Nanobody variants against a bacterial sensory rhodopsin transducer

Target, a bacterial sensory rhodopsin transducer (possibly one domain of it): MAGKKTWYFPDGELPPPGDGDPQGHESIIILNPNSEEARVEVALYWADKAPDRFNVDVEPERVRCLRTNVTTDMGGFELPREVQYGIRLTSDVGIVAQYGRLDVRQPNMAFYTTPGYHED

Starting nanobody: EVKLVESGGGLVQPGGSLRLSCAASGFTFSNNRMGWYRQTPGKQRDLVADIFSSGGTKYGDSVKGRFTISRDNTKNTVYLQMNSLKPEDTAVYYCARTAFEDGKFVDYWGQGTQVTVSS

In silico complex, binder last:
């Protein structure tokens, strides 16, 4: 069984879209390297309210991208911009996950990715 | 609240066709795997067909080539087209969603719709 079942990305923040292309956004990438479907619970942790939760699936030997500015990717939740939140992924089979953010508020843009923290 | 409502069951002659529908609400339908199961009296529920969020499908051996599962994400509906029906297909058919919540599987079922195949 490849990958890990629990992942955290504690420093989420959906930046403003900006005026051009590419627009500001976040990506949660979930790679399923296994022969079984991954069923993943996404929990969104907020500073001032209880978590929001939803499920996504990832087919065997596939990758899935969740764009946090896309409501249907994010379980029907419309995320506020410029509000810090945390992300937990919990999967029934091993996955490999990555978070990325592109912030275009400055002309040179700010982009980073992180593998976050995983348990087990 | 998750709700799954099946429809389209009925009485049909051997060799006939039926189309089952399952209307889903209370979750983001397009992100989730959906399935059809069936149960005869005194037996466990058996997998008939699954459809993944991407549209990929899986079938039980006894229905391959005769049944087709499909989904319409704009209507939050999953379908089961049943062709070449046989008396052994007689069962209550259930729409299902299995989720992974708080480290465990949670099953959501509809009320079921009866399919009867007889002369």
């Amino acid at each position: 069984m490849a990958g890990k079942k629990t992942w955290y990305f504690p420093d989420g923040e959906l930046p403003p879209p900006g005026d051009g292309d590419p627009q500001g956004h976040e990506s949660i990438i979930i790679l399923n390297p296994n022969s079984e479907e991954a069923r993943v619970e996404v929990a969104l942790y907020w500073a001032d309210k209880a978590p929001d939760r939803f499920n996504v699936d990832v087919e065997p030997e596939r990758v899935r991208c969740l764009r946090t500015n896309v409501t249907t990717d994010m379980g029907g939740f419309e995320l506020p911009r410029e509000v810090q939140y945390g992300i937990r992924l919990t999967s029934d089979v091993g996955i490999v996950a990555q978070y990325g953010r592109l912030d275009v508020r400055q002309p040179n843009m700010a982009f980073y990715t992180t593998p976050g923290y995983h348990e087990d | 609240e998750v709700k799954l409502v099946e429809s389209g069951g009925g009485l049909v002659q051997p060799g006939g066709s039926l189309r089952l529908s399952c209307a889903a609400s209370g979750f983001t339908f397009s992100n989730n795997r959906m399935g059809w199961y069936r149960q005869t009296p005194g037996k466990q529920r058996d997998l008939v067909a699954d459809i993944f969020s991407s549209g990929g499908t899986k079938y039980g051996d006894s229905v391959k080539g005769r049944f087709t599962i499909s989904r319409d994400n704009t209507k939050n509906t999953v379908y089961l087209q049943m062709n070449s029906l046989k008396p052994e297909d007689t069962a209550v058919y259930y729409c299902a969603r299995t989720a992974f919540e708080d480290g465990k599987f949670v099953d959501y079922w509809g009320q079921g719709t009866q399919v009867t195949v007889s002369s």

The site lies mainly on target strands and loops, where acidic E37, D57, E59 and D92 mix with basic R39 and R64. The binder meets it with its three variable loops, CDR1, CDR2 and CDR3. All structures and binding outcomes here are computed, not measured. Each mutant is made from the baseline, the best design so far, and is compared with it. Changes are always in the binder and carry forward only where stated.

Mutant 1. D102K is predicted to reduce target engagement sharply. In CDR3, D102 forms a salt bridge with target R53, though it also lies near the like charge of target E41. Lysine might suit the glutamate, but it would repel the arginine. The mutant has no reliable modelled placement, so this explanation is an inference.

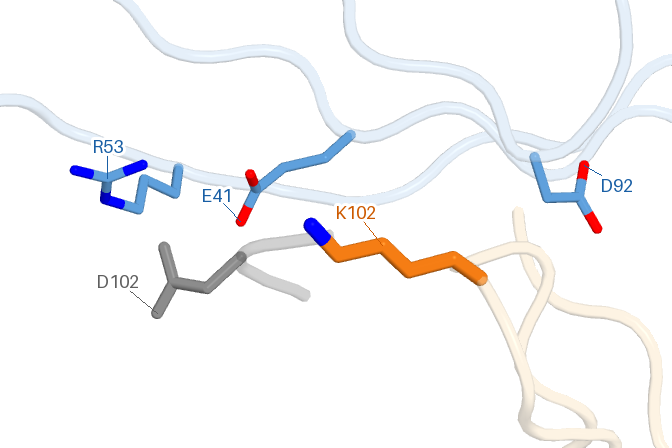
D102K laid onto the baseline pose, with the old side chain gray, the new one orange and target E41, R53 and D92 blue. The close-ups each come from a single predicted structure, whose polar contacts are dashed; some don't hold up in repeat predictions, and the text doesn't count them.

Mutant 2. With S53G, binding probably stays about the same. The CDR2 serine hydrogen-bonds to target D57 and R64, whereas glycine makes no consistent contact. Those bonds appear dispensable here, perhaps because water can replace them. The baseline keeps S53.

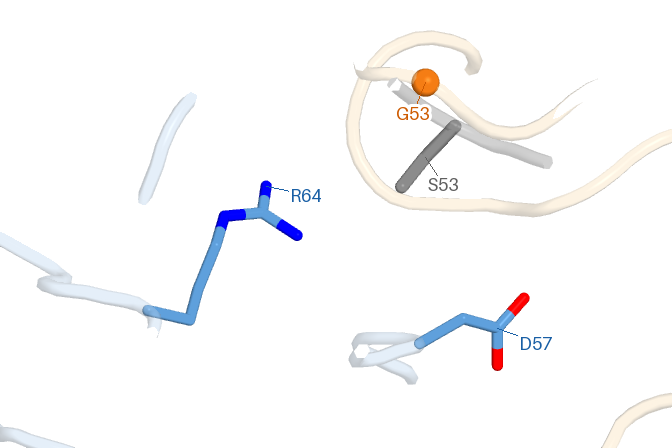
S53G beside target D57 and R64.

Mutant 3. With R33N and E101R together, the binder's predicted hold is weaker. R33 in CDR1 forms a salt bridge with target E37 and a backbone hydrogen bond to target D57, while E101 in CDR3 only grazes target E41 and N55. Neutral asparagine cannot keep the salt bridge, but the mutant's position is uncertain and neither change can be blamed alone.

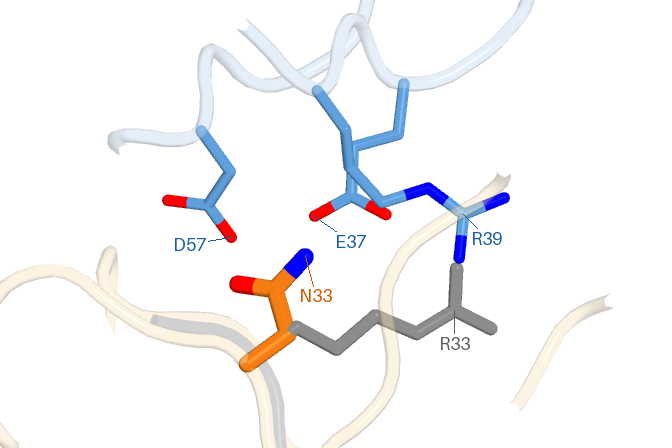
R33N laid onto the baseline pose, near target E37, R39 and D57.

Mutant 4. Against the baseline, F100Y is computed to bind more weakly. F100 in CDR3 rests against target R39, T90, S91 and D92, and its backbone hydrogen-bonds to target N55. Tyrosine adds only a hydroxyl, yet no dependable binding arrangement emerges. The contacts do not explain why.

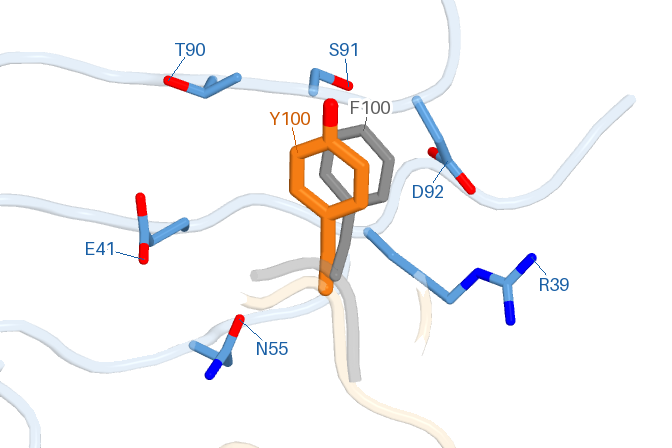
F100Y among target R39, N55, T90, S91 and D92.

Mutant 5. F105L is a predicted gain for binding. The CDR3 phenylalanine lies against target R39 and D92, while leucine keeps only the D92 contact. A smaller, still hydrophobic side chain may fit this spot more comfortably, even though it touches less. L105 enters the baseline.

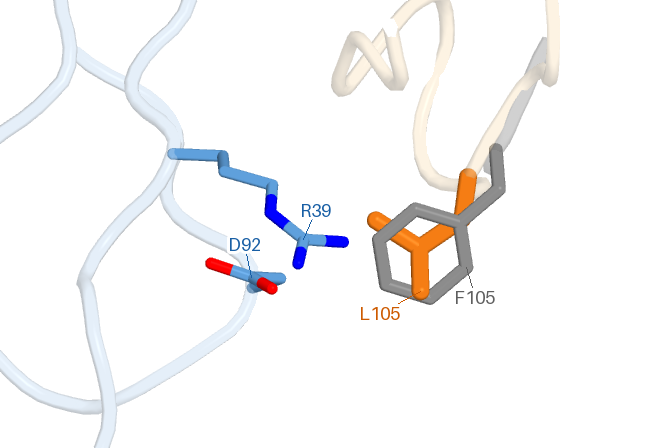
F105L beside target R39 and D92.

Mutant 6. E101N greatly reduces predicted engagement. Binder E101 makes only glancing contact with target E41 and N55, and the mutant cannot be placed with confidence. So little contact does not account for so large an effect. The glutamate might help shape CDR3, but that is conjecture.

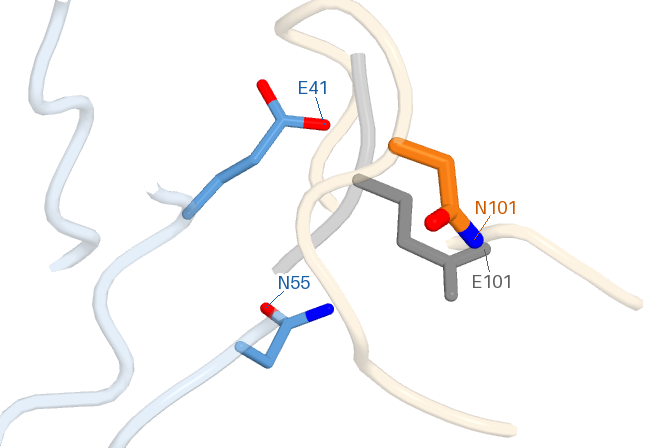
E101N near target E41 and N55.

Mutant 7. With N31D, binding probably deteriorates severely. N31 in CDR1 sits against target V56, pairs backbone to backbone with target D57, and hydrogen-bonds to target R64 and the backbone of target T72. The mutant has no trustworthy pose. Aspartate is similar in shape, but its side chain cannot donate a hydrogen bond and adds negative charge to an acidic site, either of which could matter.

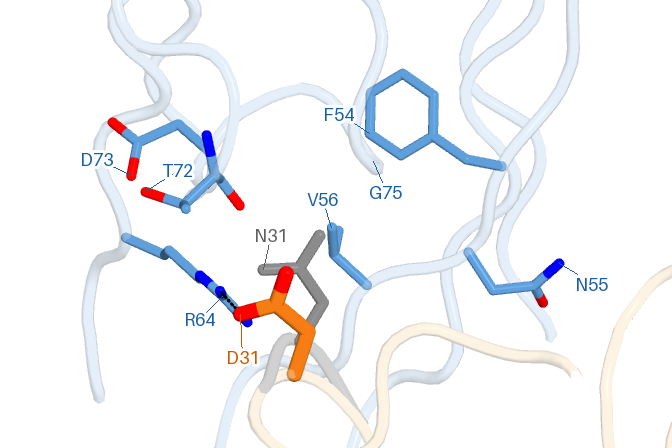
N31D among target V56, R64, T72 and D73.

Mutant 8. In the S54Y mutant, the modelled hold on the target is weaker. The CDR2 serine hydrogen-bonds to target E59, whereas tyrosine leans on target E59 and P60 without that bond. Binder F52 also loses contact with E59, and binder N31 loses its backbone bond to target R64. The bulky ring seems to unsettle its neighbours.

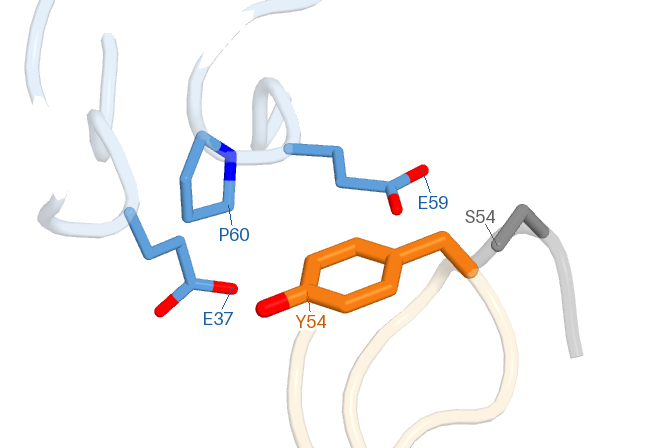
S54Y beside target E37, E59 and P60.

Mutant 9. Compared with the baseline, L105T is predicted to be far weaker. Leucine rests against target D92, while the threonine mutant has no reliable placement. Threonine is shorter, more polar and branched next to the backbone, so it may lack the reach or alter the course of CDR3.

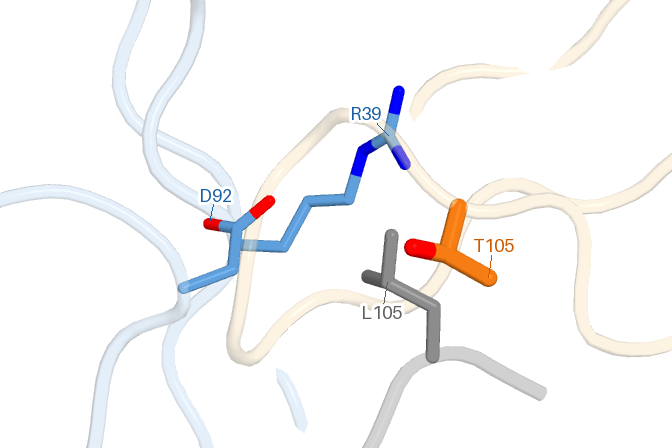
L105T laid onto the baseline pose, near target R39 and D92.

Mutant 10. F100S is a large computed loss for binding. The phenylalanine ring spans target R39, T90, S91 and D92, a patch that serine is too small to cover. Lost packing is the likely cause, although the mutant's own contacts cannot be assigned.

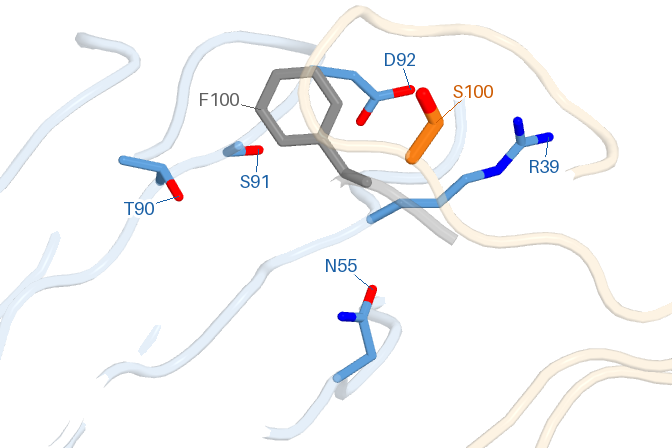
F100S laid onto the baseline pose, near target R39, T90, S91 and D92.

Mutant 11. F100D sharply lowers expected engagement. It removes the same ring and would put a negative charge near target D92. No convincing pose results, which suggests that any attraction to target R39 cannot replace broad aromatic contact.

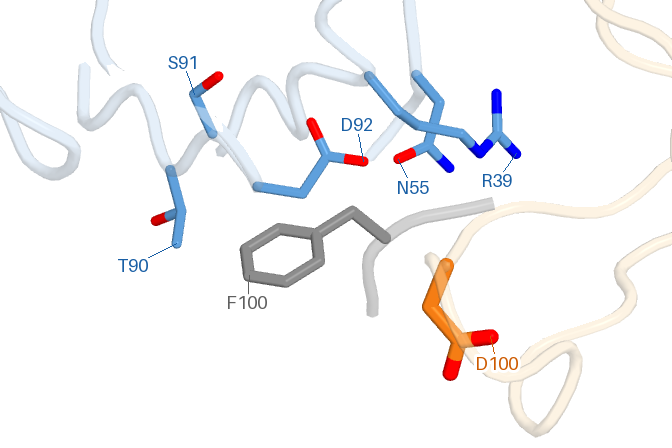
F100D among target R39, N55, T90, S91 and D92.

Mutant 12. With F52R, binding probably worsens. In CDR2, F52 lies across target E37 and E59. Arginine keeps the E59 contact and adds a salt bridge there, and binder S54 now packs against E59 too. However, binder positions 52 and 33 both stop packing against target E37, and binder N31 loses its backbone bond to target R64. The new charge pair apparently does not repay these losses.

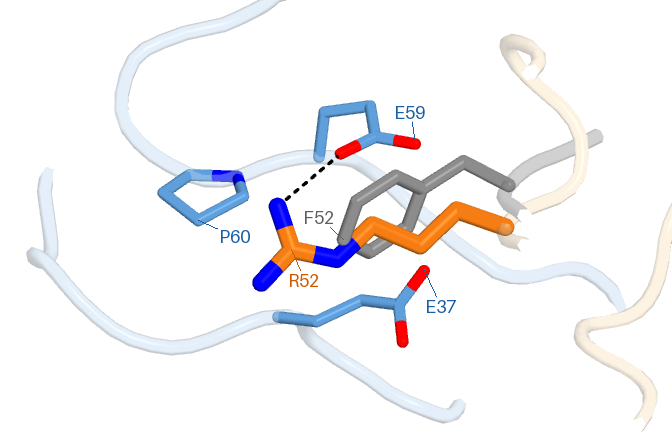
F52R beside target E37, E59 and P60.

Mutant 13. In the T28S mutant, the predicted hold is stronger. The CDR1 threonine touches target G75 and hydrogen-bonds to the backbone of target G75 and G76; serine keeps only the packing. Binder N32 gains contact with target D57, while binder N31 loses its backbone bond to target R64. Removing a methyl group may let the loop settle better, though the contacts give no clear reason. S28 joins the baseline.

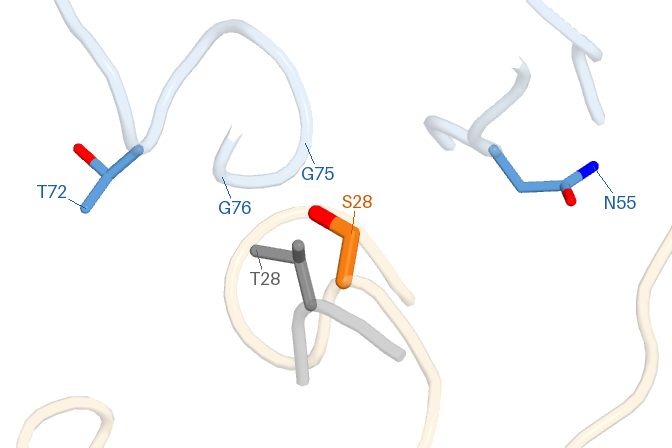
T28S near target N55, T72, G75 and G76.

Mutant 14. Against the baseline, N31D with N32S is computed to be far weaker. Binder D31 keeps its contacts with target V56 and D57 and forms a salt bridge with target R64, but loses the bonds to the backbone of target T72 and D73. Binder S32 only brushes target N55 and D57, where asparagine packed against both and bonded to D57. Binder S30 picks up a bond to the T72 backbone. The result agrees with N31D alone, though N32S may contribute.

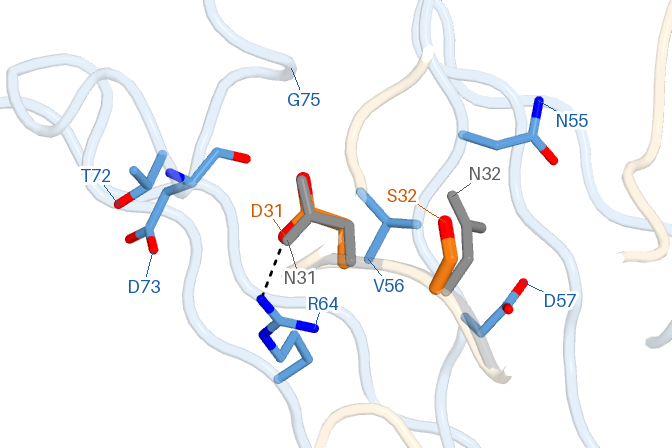
N31D and N32S among target N55, V56, D57, R64, T72 and D73.

Mutant 15. R33K with F100Y is a predicted gain for binding. Lysine preserves the salt bridge with target E37 and adds packing against target D57, while tyrosine keeps the contacts phenylalanine made. Binder S53 gains hydrogen bonds to D57 as binder N32 stops packing there, and binder N31 recovers its backbone bond to target R64. F100Y alone was unfavorable, but in an earlier baseline, and R33K is not tested alone, so the credit belongs to the pair. Both changes carry forward.

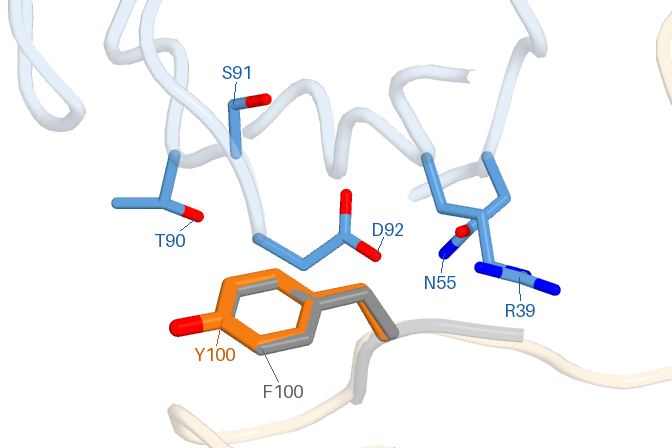
F100Y among target R39, N55, T90, S91 and D92.

Mutant 16. N31V with A99H greatly reduces modelled engagement. Valine packs against target V56 and R64 and keeps the bonds made by its own backbone, but cannot make asparagine's side-chain bonds to target R64 and T72. In CDR3, histidine presses against target N55, which alanine hardly reaches. Binder S53 also loses its bonds to target D57. The lost polar contacts are a plausible cause, but the two changes cannot be separated.

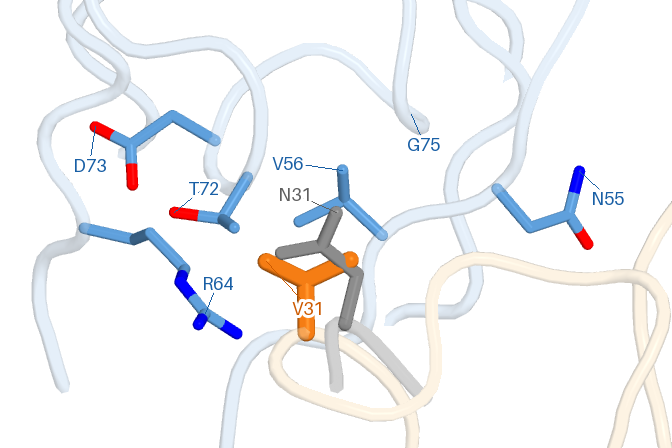
N31V among target V56, R64, T72 and D73.

Mutant 17. With Y100D, binding probably falls steeply. Tyrosine covers target R39, T90, S91 and D92, whereas the aspartate mutant cannot be reliably positioned. As with F100D, a small acid seems a poor substitute for a ring on this patch.

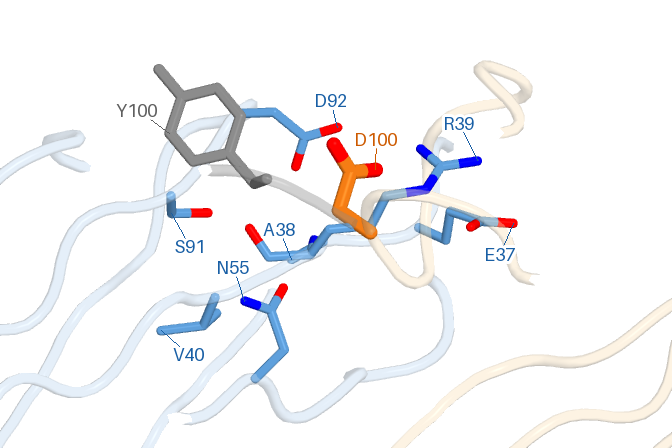
Y100D laid onto the baseline pose, near target R39, N55, S91 and D92.

Mutant 18. In the L105Y mutant, the expected hold is weaker. Leucine touches only target D92; tyrosine keeps that contact, adds a hydrogen bond to it and reaches target R39. Both rings tried here contact R39 and both fare worse than leucine, suggesting that the extra bulk costs more than the contacts return.

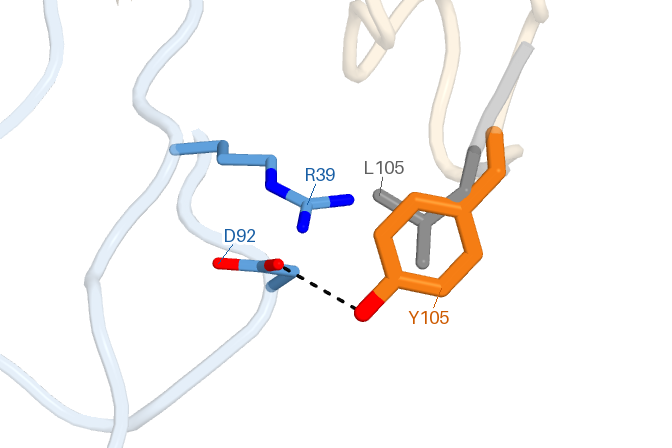
L105Y beside target R39 and D92.

Mutant 19. Relative to the baseline, N31Y is predicted to be far weaker. Tyrosine spreads over target V56, R64, L66 and D73 and hydrogen-bonds to D73. Asparagine's bonds to target R64 and the T72 backbone disappear, as do those from binder S53 to target D57. Wider packing apparently cannot replace this hydrogen-bond network.

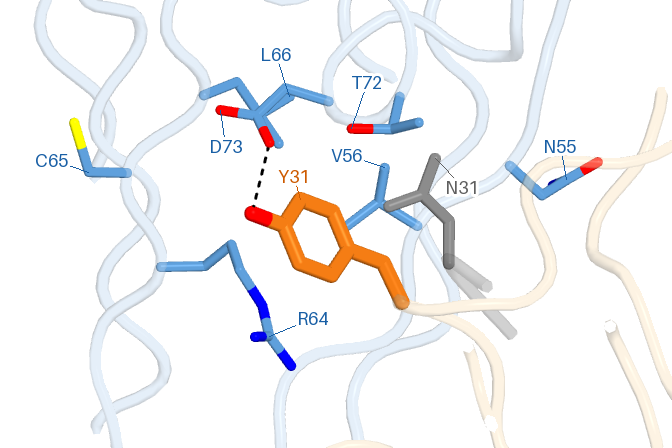
N31Y among target V56, R64, L66, T72 and D73.

The best design overall is mutant 15, which carries T28S, R33K, F100Y and F105L. Its interface is modelled with confidence, and it is predicted to bind far better than the starting nanobody.

Final sequence: EVKLVESGGGLVQPGGSLRLSCAASGFSFSNNKMGWYRQTPGKQRDLVADIFSSGGTKYGDSVKGRFTISRDNTKNTVYLQMNSLKPEDTAVYYCARTAYEDGKLVDYWGQGTQVTVSS

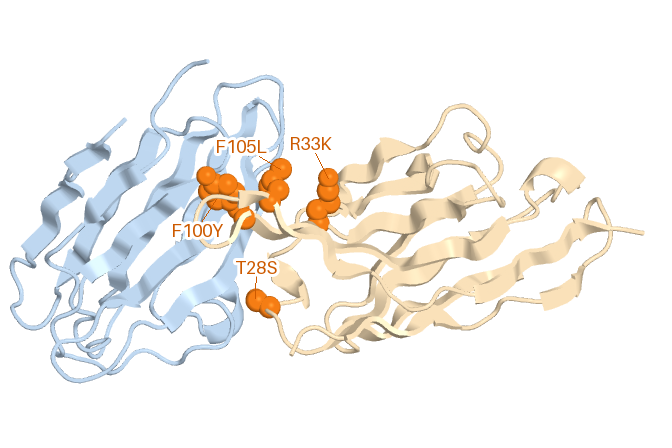
The final complex, with the target pale blue, the binder pale orange and side chains that differ from the start as orange spheres.

In CDR1, the predictions favor asparagine at binder position 31, where a compact amide can bond to both target R64 and the target T72 backbone. Every mutant that replaces it fares far worse. Position 33 appears to suit a positive charge facing target E37, with lysine favored in company with Y100, and position 28 does better with serine than threonine beside target G75. In CDR2, they favor phenylalanine at 52 across target E37 and E59, and a small hydrogen-bonding serine at 54, while position 53 tolerates glycine.

In CDR3, the predictions favor an aromatic ring at binder position 100 over target R39 and T90 to D92, and a medium-sized hydrophobic leucine at 105. They also favor keeping binder E101 and D102, although the final contacts do not show why. They argue against small polar residues at 100 or 105, a ring at 54 or 105, and charge reversal at 102. Across this site, an added salt bridge or broader packing tends to be a poor trade when it disturbs the existing hydrogen bonds around target D57, R64 and T72.